Client: My target is a PROP1-like PPR domain-containing protein from fabids, possibly just one domain of it. Where does my nanobody sit on it?

Target: MAMASSANKKKPKNNQTPESQFSCNLNFYSKSKDLHSAISLYDTALSQSTRLNQHHFNTLLYLCSISLNDPSTKDLSLRYGFRVFDHMVSNGIKTQ

Starting nanobody: EVQLVESGGGLVQAGGSLRLSCVASGITFAFVFAAWYRQPPGNERDWVATIFADETRYADSVKGRFTVSRDNAKNTLYLQMNSLEPEDTATYYCWDVARQIWGQGTLVTVSS

Computed backbone of the complex, before any changes:
Amino acid sequence: MAMASSANKKKPKNNQTPESQFSCNLNFYSKSKDLHSAISLYDTALSQSTRLNQHHFNTLLYLCSISLNDPSTKDLSLRYGFRVFDHMVSNGIKTQ
Amino acid sequence: EVQLVESGGGLVQAGGSLRLSCVASGITFAFVFAAWYRQPPGNERDWVATIFADETRYADSVKGRFTVSRDNAKNTLYLQMNSLEPEDTATYYCWDVARQIWGQGTLVTVSS
Repeated sequence: MAMASSANKKKPKNNQTPESQFSCNLNFYSKSKDLHSAISLYDTALSQSTRLNQHHFNTLLYLCSISLNDPSTKDLSLRYGFRVFDHMVSNGIKTQ
Repeated sequence: EVQLVESGGGLVQAGGSLRLSCVASGITFAFVFAAWYRQPPGNERDWVATIFADETRYADSVKGRFTVSRDNAKNTLYLQMNSLEPEDTATYYCWDVARQIWGQGTLVTVSS
């Protein structure tokens, strides 16, 4: 069984775009409050230059916010919360 | 229901100082990603500063002049603005980033 997924650079816009897949996985991890998986998903999206939209940033930041109260995820939520926020600002989210 | 209410805006001379306040209800600022944004007349909203837990970030244009702080007992976010310049003239907004909740804004006018 070949699971080669390295060629996703020039993707057509159909029902399996990187943005669509990212949204689906992120929504699942957000509902389960799985910060570690959401961060892994985010890091993968960065390495693949996947474009994120405002909903993606809001969901990630919210998940970091609700993970701050748990000592086991506090450091991770703080580090990635600001990383995600800085990324959102650099993407020009200053336009409302 | 979450509400953010900004206050403290007004007219100030260039070189002066002003402190803005944002009082929250329905959320606890200590546990949210909170930011200050500003909208100069006829322009888009620009990011000013962010606070999360005890860590802060500032836009390059305000570093060294503006300071964000939080009073957890009053559930209030502050923006201390020093060495104000005419280009700081804007409506300043407090923002719960993840929930996308904005306050009504408070106008700051810096005269030369």

Consultant: On a mostly helical surface. Target Leu61, Leu78, Phe82, Phe85 and Met88 form a hydrophobic patch, with polar Asn58, Ser65 and Asp86 nearby. The structures and binding changes here are all computed, not measured in a lab. Numbering is sequential along each chain, and each candidate is compared with the reference, the best design so far.

Client: Binder Arg57 touches target Phe82 and forms a salt bridge with Asp86, while binder Val97 rests on target Leu61, Phe85 and Met88. Would ordering R57M with V97H give me a better binder?

Consultant: No, a far worse one is predicted, with no reliable placement on the target. Losing the salt bridge or burying a polar histidine could each be responsible.

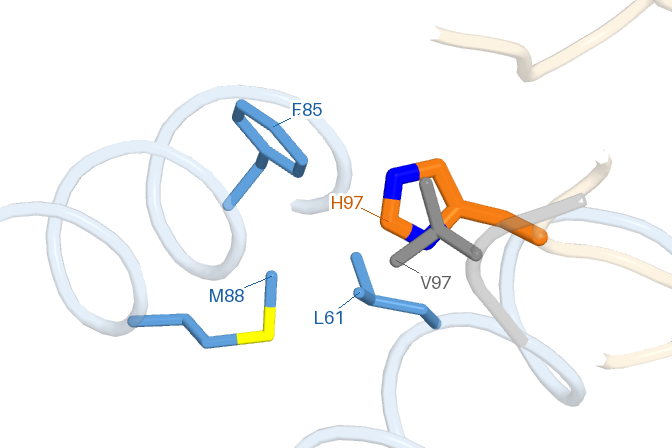
V97H laid onto the earlier pose, with the old side chain gray, the new one orange and target Leu61, Phe85 and Met88 blue. The close-ups each come from a single predicted structure, whose polar contacts are dashed; a bond that most other predictions lack is treated as absent in the text.

Client: Glu55 in CDR2 lies against target Leu78 and Phe82. Would E55R be a gain or a loss?

Consultant: Neither, by the prediction. Arginine keeps only the Phe82 contact, and tolerance of the reversal suggests charge matters little here.

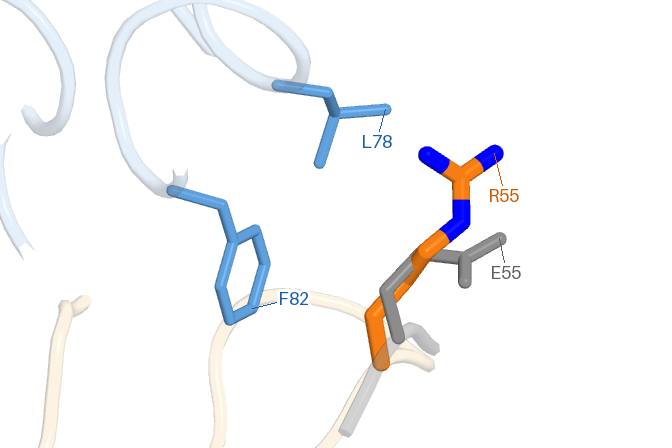
E55R beside target Leu78 and Phe82.

Client: Phe31 in CDR1 touches target Asn69, in a loop. Would F31L hurt binding?

Consultant: No, no real effect is expected. Leucine reaches Asn69 too, so the ring seems dispensable.

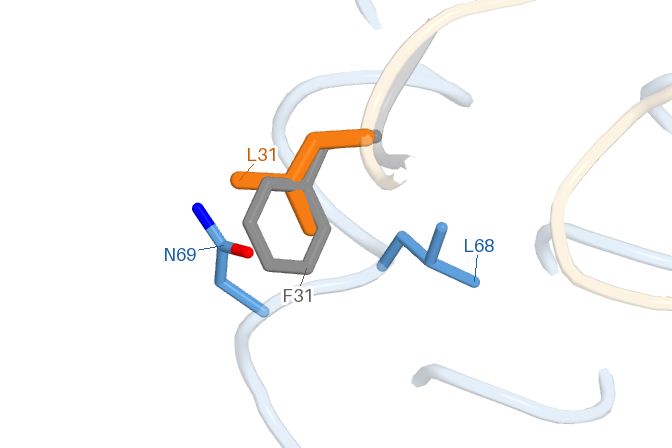
F31L beside target Leu68 and Asn69.

Client: Phe52 in CDR2 sits among target Ser65, Leu68, Leu78 and Phe82. Would F52D give me a better binder?

Consultant: No, predicted binding is far worse, and no trustworthy pose emerges. A short, charged aspartate probably cannot replace a ring in such oily surroundings.

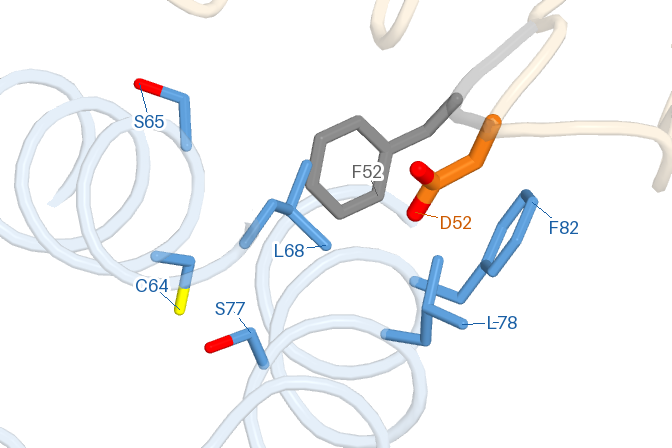
F52D among target Ser65, Leu68, Leu78 and Phe82.

Client: Back to binder Phe31, on target Asn69. Is F31G a gain or a loss?

Consultant: Neither one, as modelled. Glycine merely grazes target Leu68, so the large side chain apparently adds little.

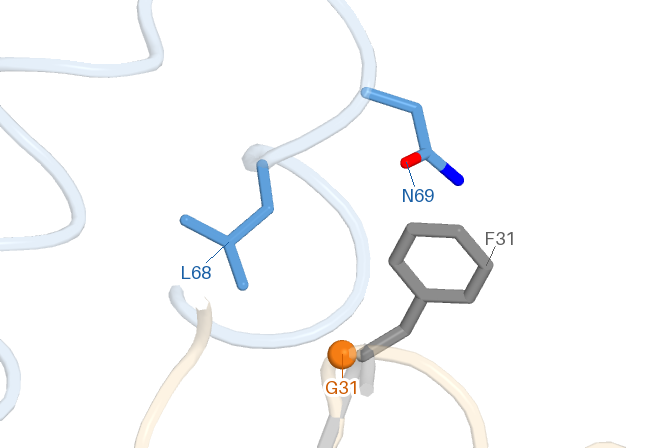
F31G near target Leu68 and Asn69.

Client: Phe33 in CDR1 covers target Leu61, Gly81, Phe82 and Phe85, and Ala53 in CDR2 brushes target Leu68 and Leu78. Would F33I with A53G hurt?

Consultant: No, the pair is actually predicted to help, and this becomes the reference. Isoleucine keeps Leu61 and Gly81, while glycine brushes the same leucines as alanine. Binder Phe52 gains target Gly81 and binder Tyr37 gains target Thr95, though binder Val97 leaves Leu61. Smaller side chains may let the loops settle differently, but this candidate alone cannot credit either substitution.

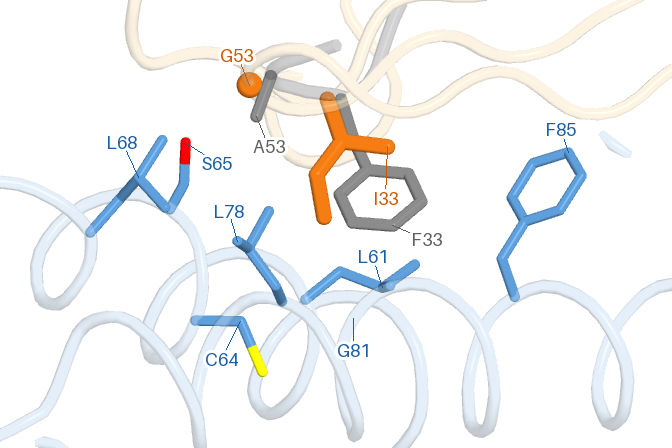
F33I and A53G with target Leu61, Leu68, Leu78, Gly81 and Phe85.

Client: Thr28 in CDR1 has no lasting contact with the target. Would ordering T28D improve on what I have?

Consultant: No, an equivalent binder is predicted. Aspartate makes no lasting contact either, which probably explains it.

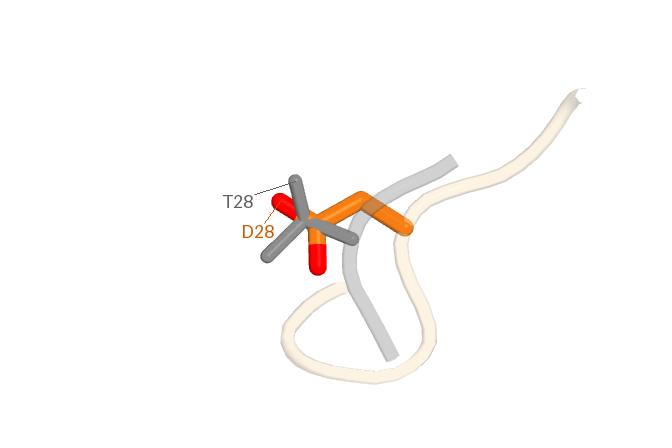
T28D, with no target residue close enough to draw.

Client: In this reference, binder Phe31 leans on target Leu68 and Asn69. Would F31T be a gain or a loss?

Consultant: A predicted gain, so Thr31 joins the reference. It only skims target Ser65, Leu68 and Asn69, and binder Thr50 loses target Phe85. A small polar side chain may suit this partly polar edge, but the contacts don't explain its advantage over glycine or leucine.

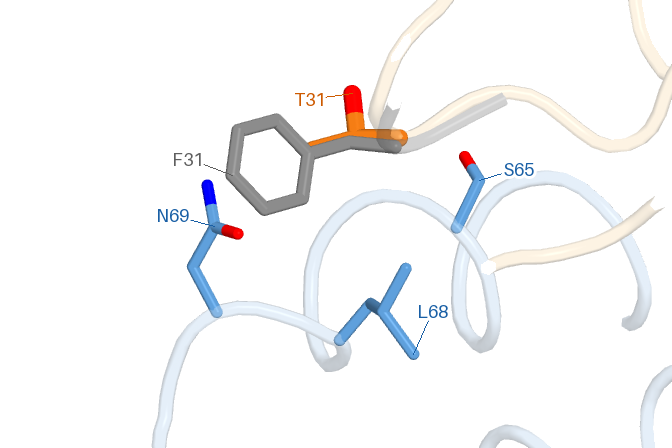
F31T beside target Ser65, Leu68 and Asn69.

Client: Binder Arg57 now touches just target Phe82. Would R57K hurt how it sticks?

Consultant: No, it is computed to have no real effect. Lysine also lies on Phe82, presumably offering a similar long, positively charged chain.

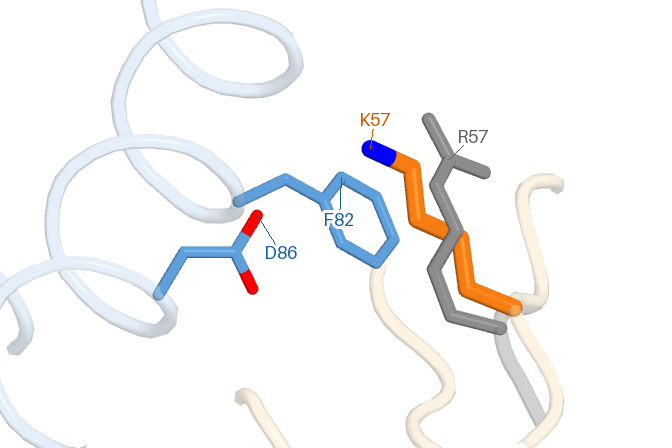
R57K with target Phe82 and Asp86.

Client: Binder Ile33 contacts target Leu61 and Gly81. Would going back with I33F give me a better binder?

Consultant: Yes, a better one is predicted, and it becomes the reference. The ring adds target Phe82 and Phe85, probably filling the patch more completely. Binder Thr31 gains a backbone hydrogen bond to target Ser65, and binder Val97 picks up target Leu61 and Met88. This hints that A53G drives the earlier paired gain.

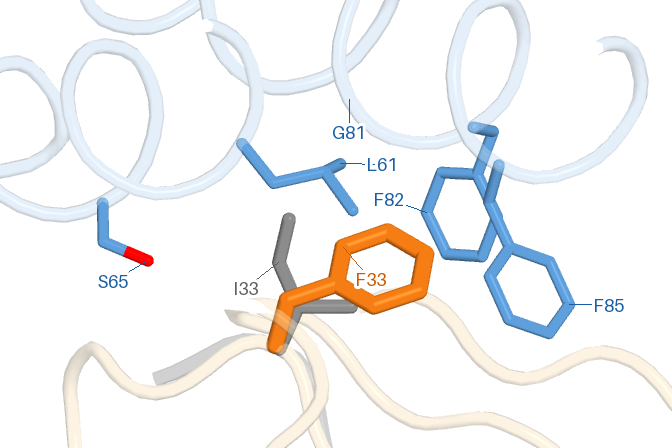
I33F among target Leu61, Gly81, Phe82 and Phe85.

Client: Val32 in CDR1 grazes target Ser65, and Val97 in CDR3 sits on target Leu61, Phe85 and Met88. Is V32L with V97A a gain or a loss?

Consultant: A large predicted loss. Leucine makes no stable contact, and alanine only brushes target Asn58 and Leu61. Lost hydrophobic packing at 97 is the likelier cause, though the substitutions aren't separated.

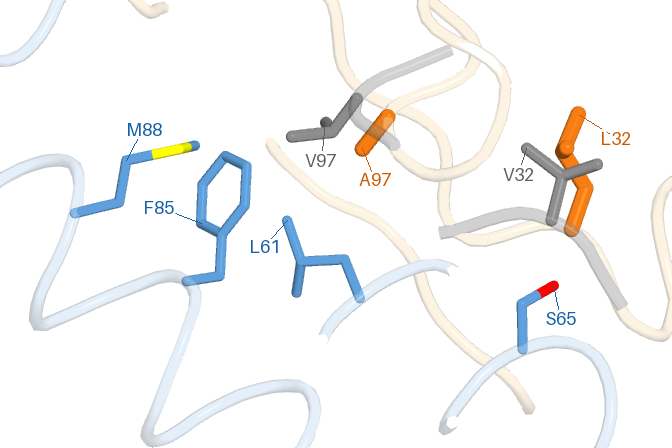
V97A and V32L with target Leu61, Ser65, Phe85 and Met88.

Client: Arg99 in CDR3 just reaches target Tyr62. Would R99K hurt?

Consultant: Yes, it's predicted to hurt badly. Lysine holds no contact, binder Trp95 loses target Met88, and binder Ala98 loses target Leu61. Arginine's own faint contact can't explain so much; perhaps it supports the loop's shape.

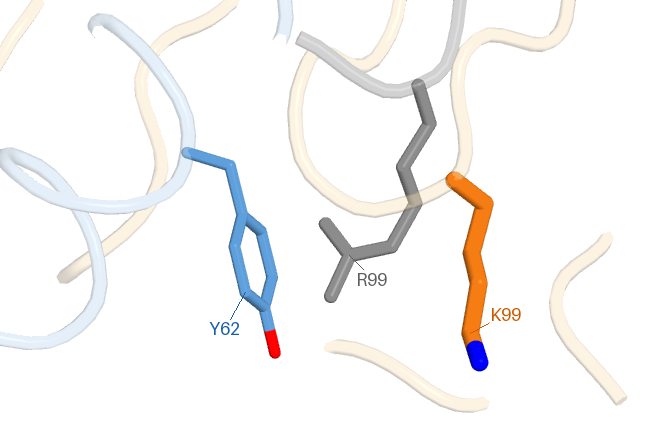
R99K near target Tyr62.

Client: Gln100 in CDR3 lies against target Gln54 and Asn58, hydrogen bonding to the latter. Would ordering Q100T get me a better binder?

Consultant: No, a far worse one, as modelled. Threonine scarcely reaches Asn58 and is probably too short for that bond. Binder Thr31 also loses its bond to target Ser65, suggesting a wider shift.

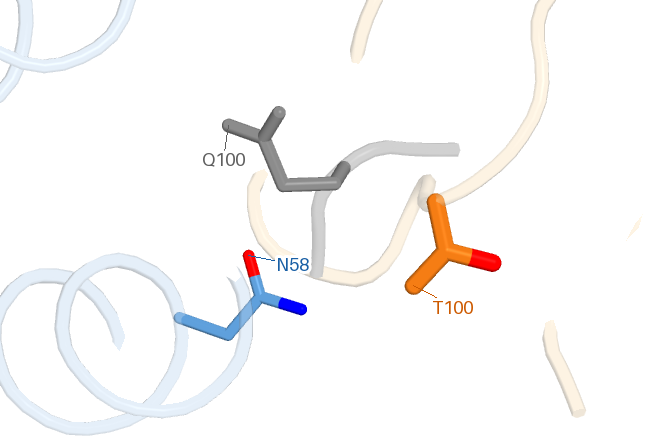
Q100T near target Asn58, with the old binder laid onto the new pose.

Client: Binder Thr31 bonds to target Ser65 and touches Leu68, while Ala98 in CDR3 meets target Leu61 and Tyr62. Would T31G with A98L be a gain or a loss?

Consultant: A predicted loss. Glycine keeps the backbone bond but drops Leu68, and leucine trades Tyr62 for Ser65. Binder Phe33 and Val97 also lose some packing. Bulk at 98 may lift them away, but either substitution could contribute.

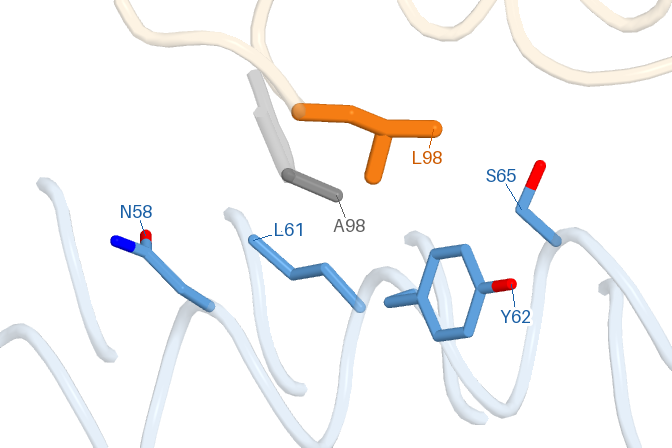
A98L with target Asn58, Leu61, Tyr62 and Ser65.

Client: With binder Arg57 on target Phe82 and binder Arg99 grazing target Tyr62, would R57S plus R99F hurt?

Consultant: Yes, weaker binding is expected. Serine still meets Phe82, but phenylalanine finds no steady partner. Binder Thr31 loses its hold on target Ser65 and Leu68, and binder Phe33 leaves Phe82. Given R99K, I suspect position 99, without being able to clear 57.

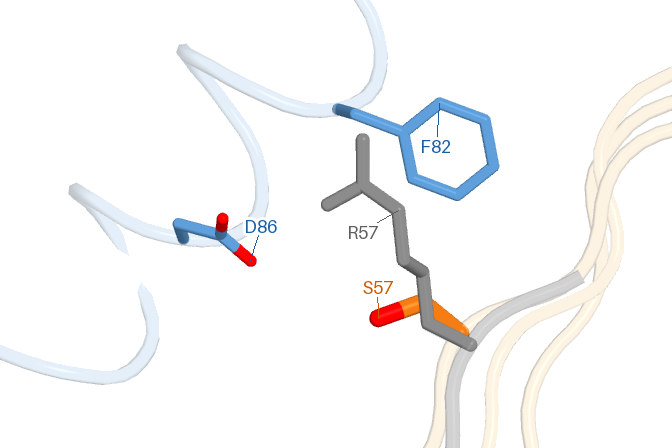
R57S beside target Phe82 and Asp86.

Client: Binder Phe33 spans target Leu61, Gly81, Phe82 and Phe85. Would F33E give me a better binder?

Consultant: No, the prediction is a worse one. Glutamate retains only Gly81, and its charge likely suits this nonpolar surface poorly.

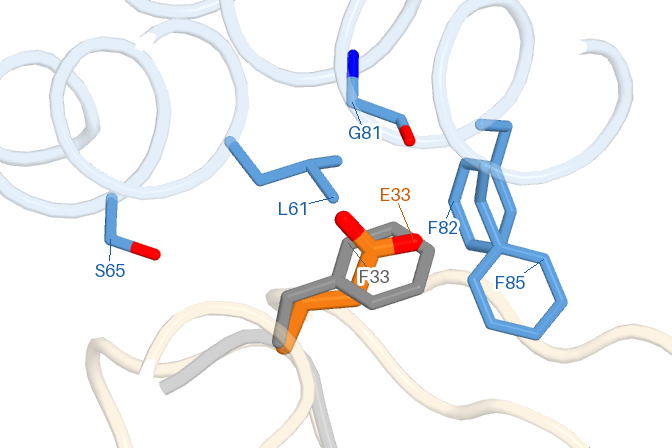
F33E among target Leu61, Gly81, Phe82 and Phe85.

Client: Binder Gly53 lightly touches target Leu68 and Leu78. Is G53A a gain or a loss?

Consultant: A large loss in predicted binding. Alanine presses on Leu68, while binder Thr31 loses that residue and binder Phe52 loses target Gly81. This isolates glycine's value: even a methyl group may crowd the fit or restrict the backbone.

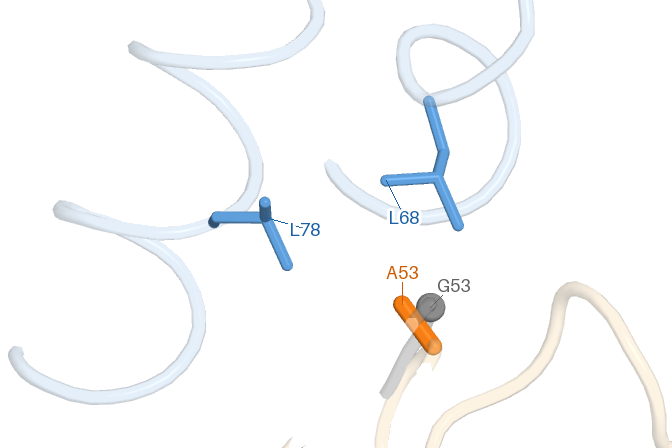
G53A beside target Leu68 and Leu78.

Client: Binder Val97 nestles against target Leu61, Phe85 and Met88. Would V97F hurt?

Consultant: Yes, it's predicted to hurt a great deal. The ring keeps Leu61 and Phe85 but swaps Met88 for target Thr95. Binder Trp95 and Ala98 lose Met88 and Leu61 respectively, so it seems too large for the space.

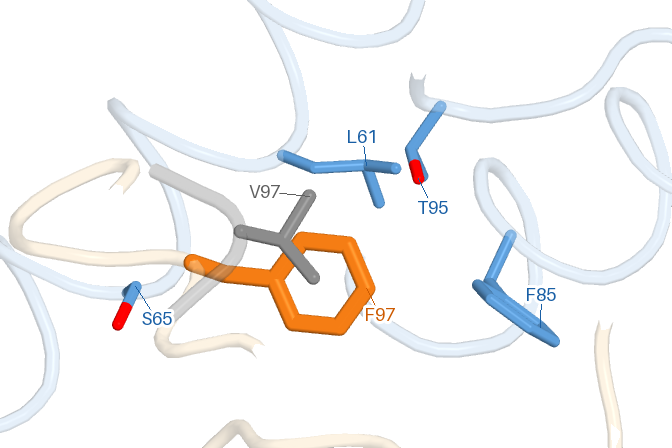
V97F with target Leu61, Phe85 and Thr95, the old binder laid onto the new pose.

Client: Binder Ala98 rests on target Leu61 and Tyr62. Would ordering A98Y give me something better?

Consultant: No, a worse binder is predicted. Tyrosine keeps Tyr62 and reaches target Ser65 and Ile66, but leaves Leu61. Binder Thr31 loses its hydrogen bond and binder Phe33 loses target Phe82, suggesting the bulk displaces CDR1.

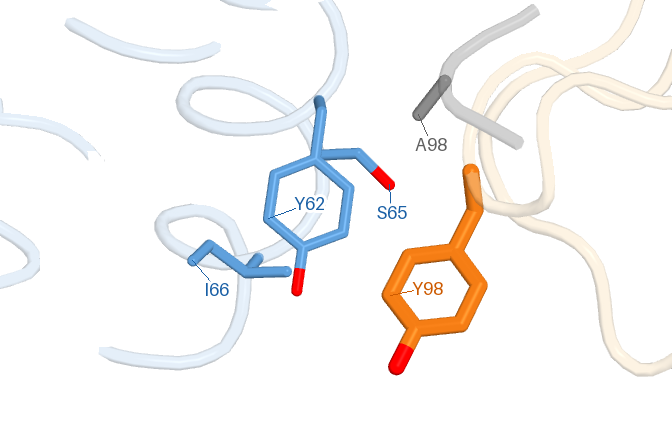
A98Y with target Tyr62, Ser65 and Ile66, the old binder laid onto the new pose.

Client: Which candidate ranks best overall?

Consultant: The current reference, which differs from the start by F31T and A53G. It is predicted to bind far better than the start, with a confidently modelled interface.

Its sequence: EVQLVESGGGLVQAGGSLRLSCVASGITFATVFAAWYRQPPGNERDWVATIFGDETRYADSVKGRFTVSRDNAKNTLYLQMNSLEPEDTATYYCWDVARQIWGQGTLVTVSS

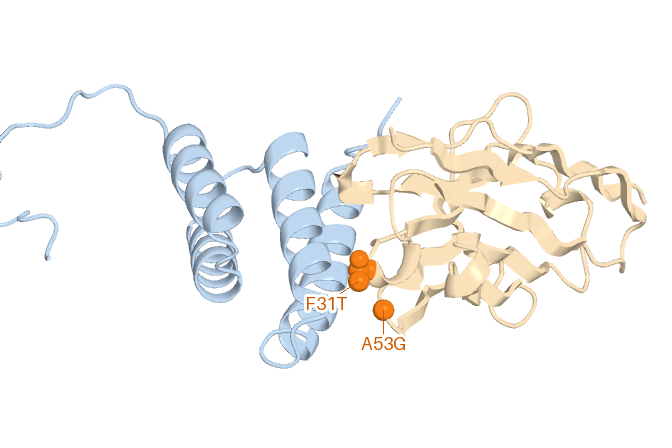
The whole final complex, target pale blue and binder pale orange, with side chains that differ from the start as orange spheres.

Client: So what does this target want from a binder?

Consultant: The predictions favor aromatic rings at binder positions 33 and 52, covering the patch around target Leu61, Leu78, Phe82 and Phe85, and a medium hydrophobic valine at 97 reaching target Met88 alongside binder Trp95. Around that core they favor small binder residues: glycine at 53, alanine at 98, and threonine at 31, whose backbone bonds to target Ser65. They also favor keeping binder Gln100, long enough to bond to target Asn58, and binder Arg99, whose role is unclear.

Binder positions 28 and 55 appear tolerant, and 57 accepts lysine. The predictions argue against acidic residues at 33 or 52, extra bulk at 53, 97 or 98, and assuming that a lightly touching residue is free to change.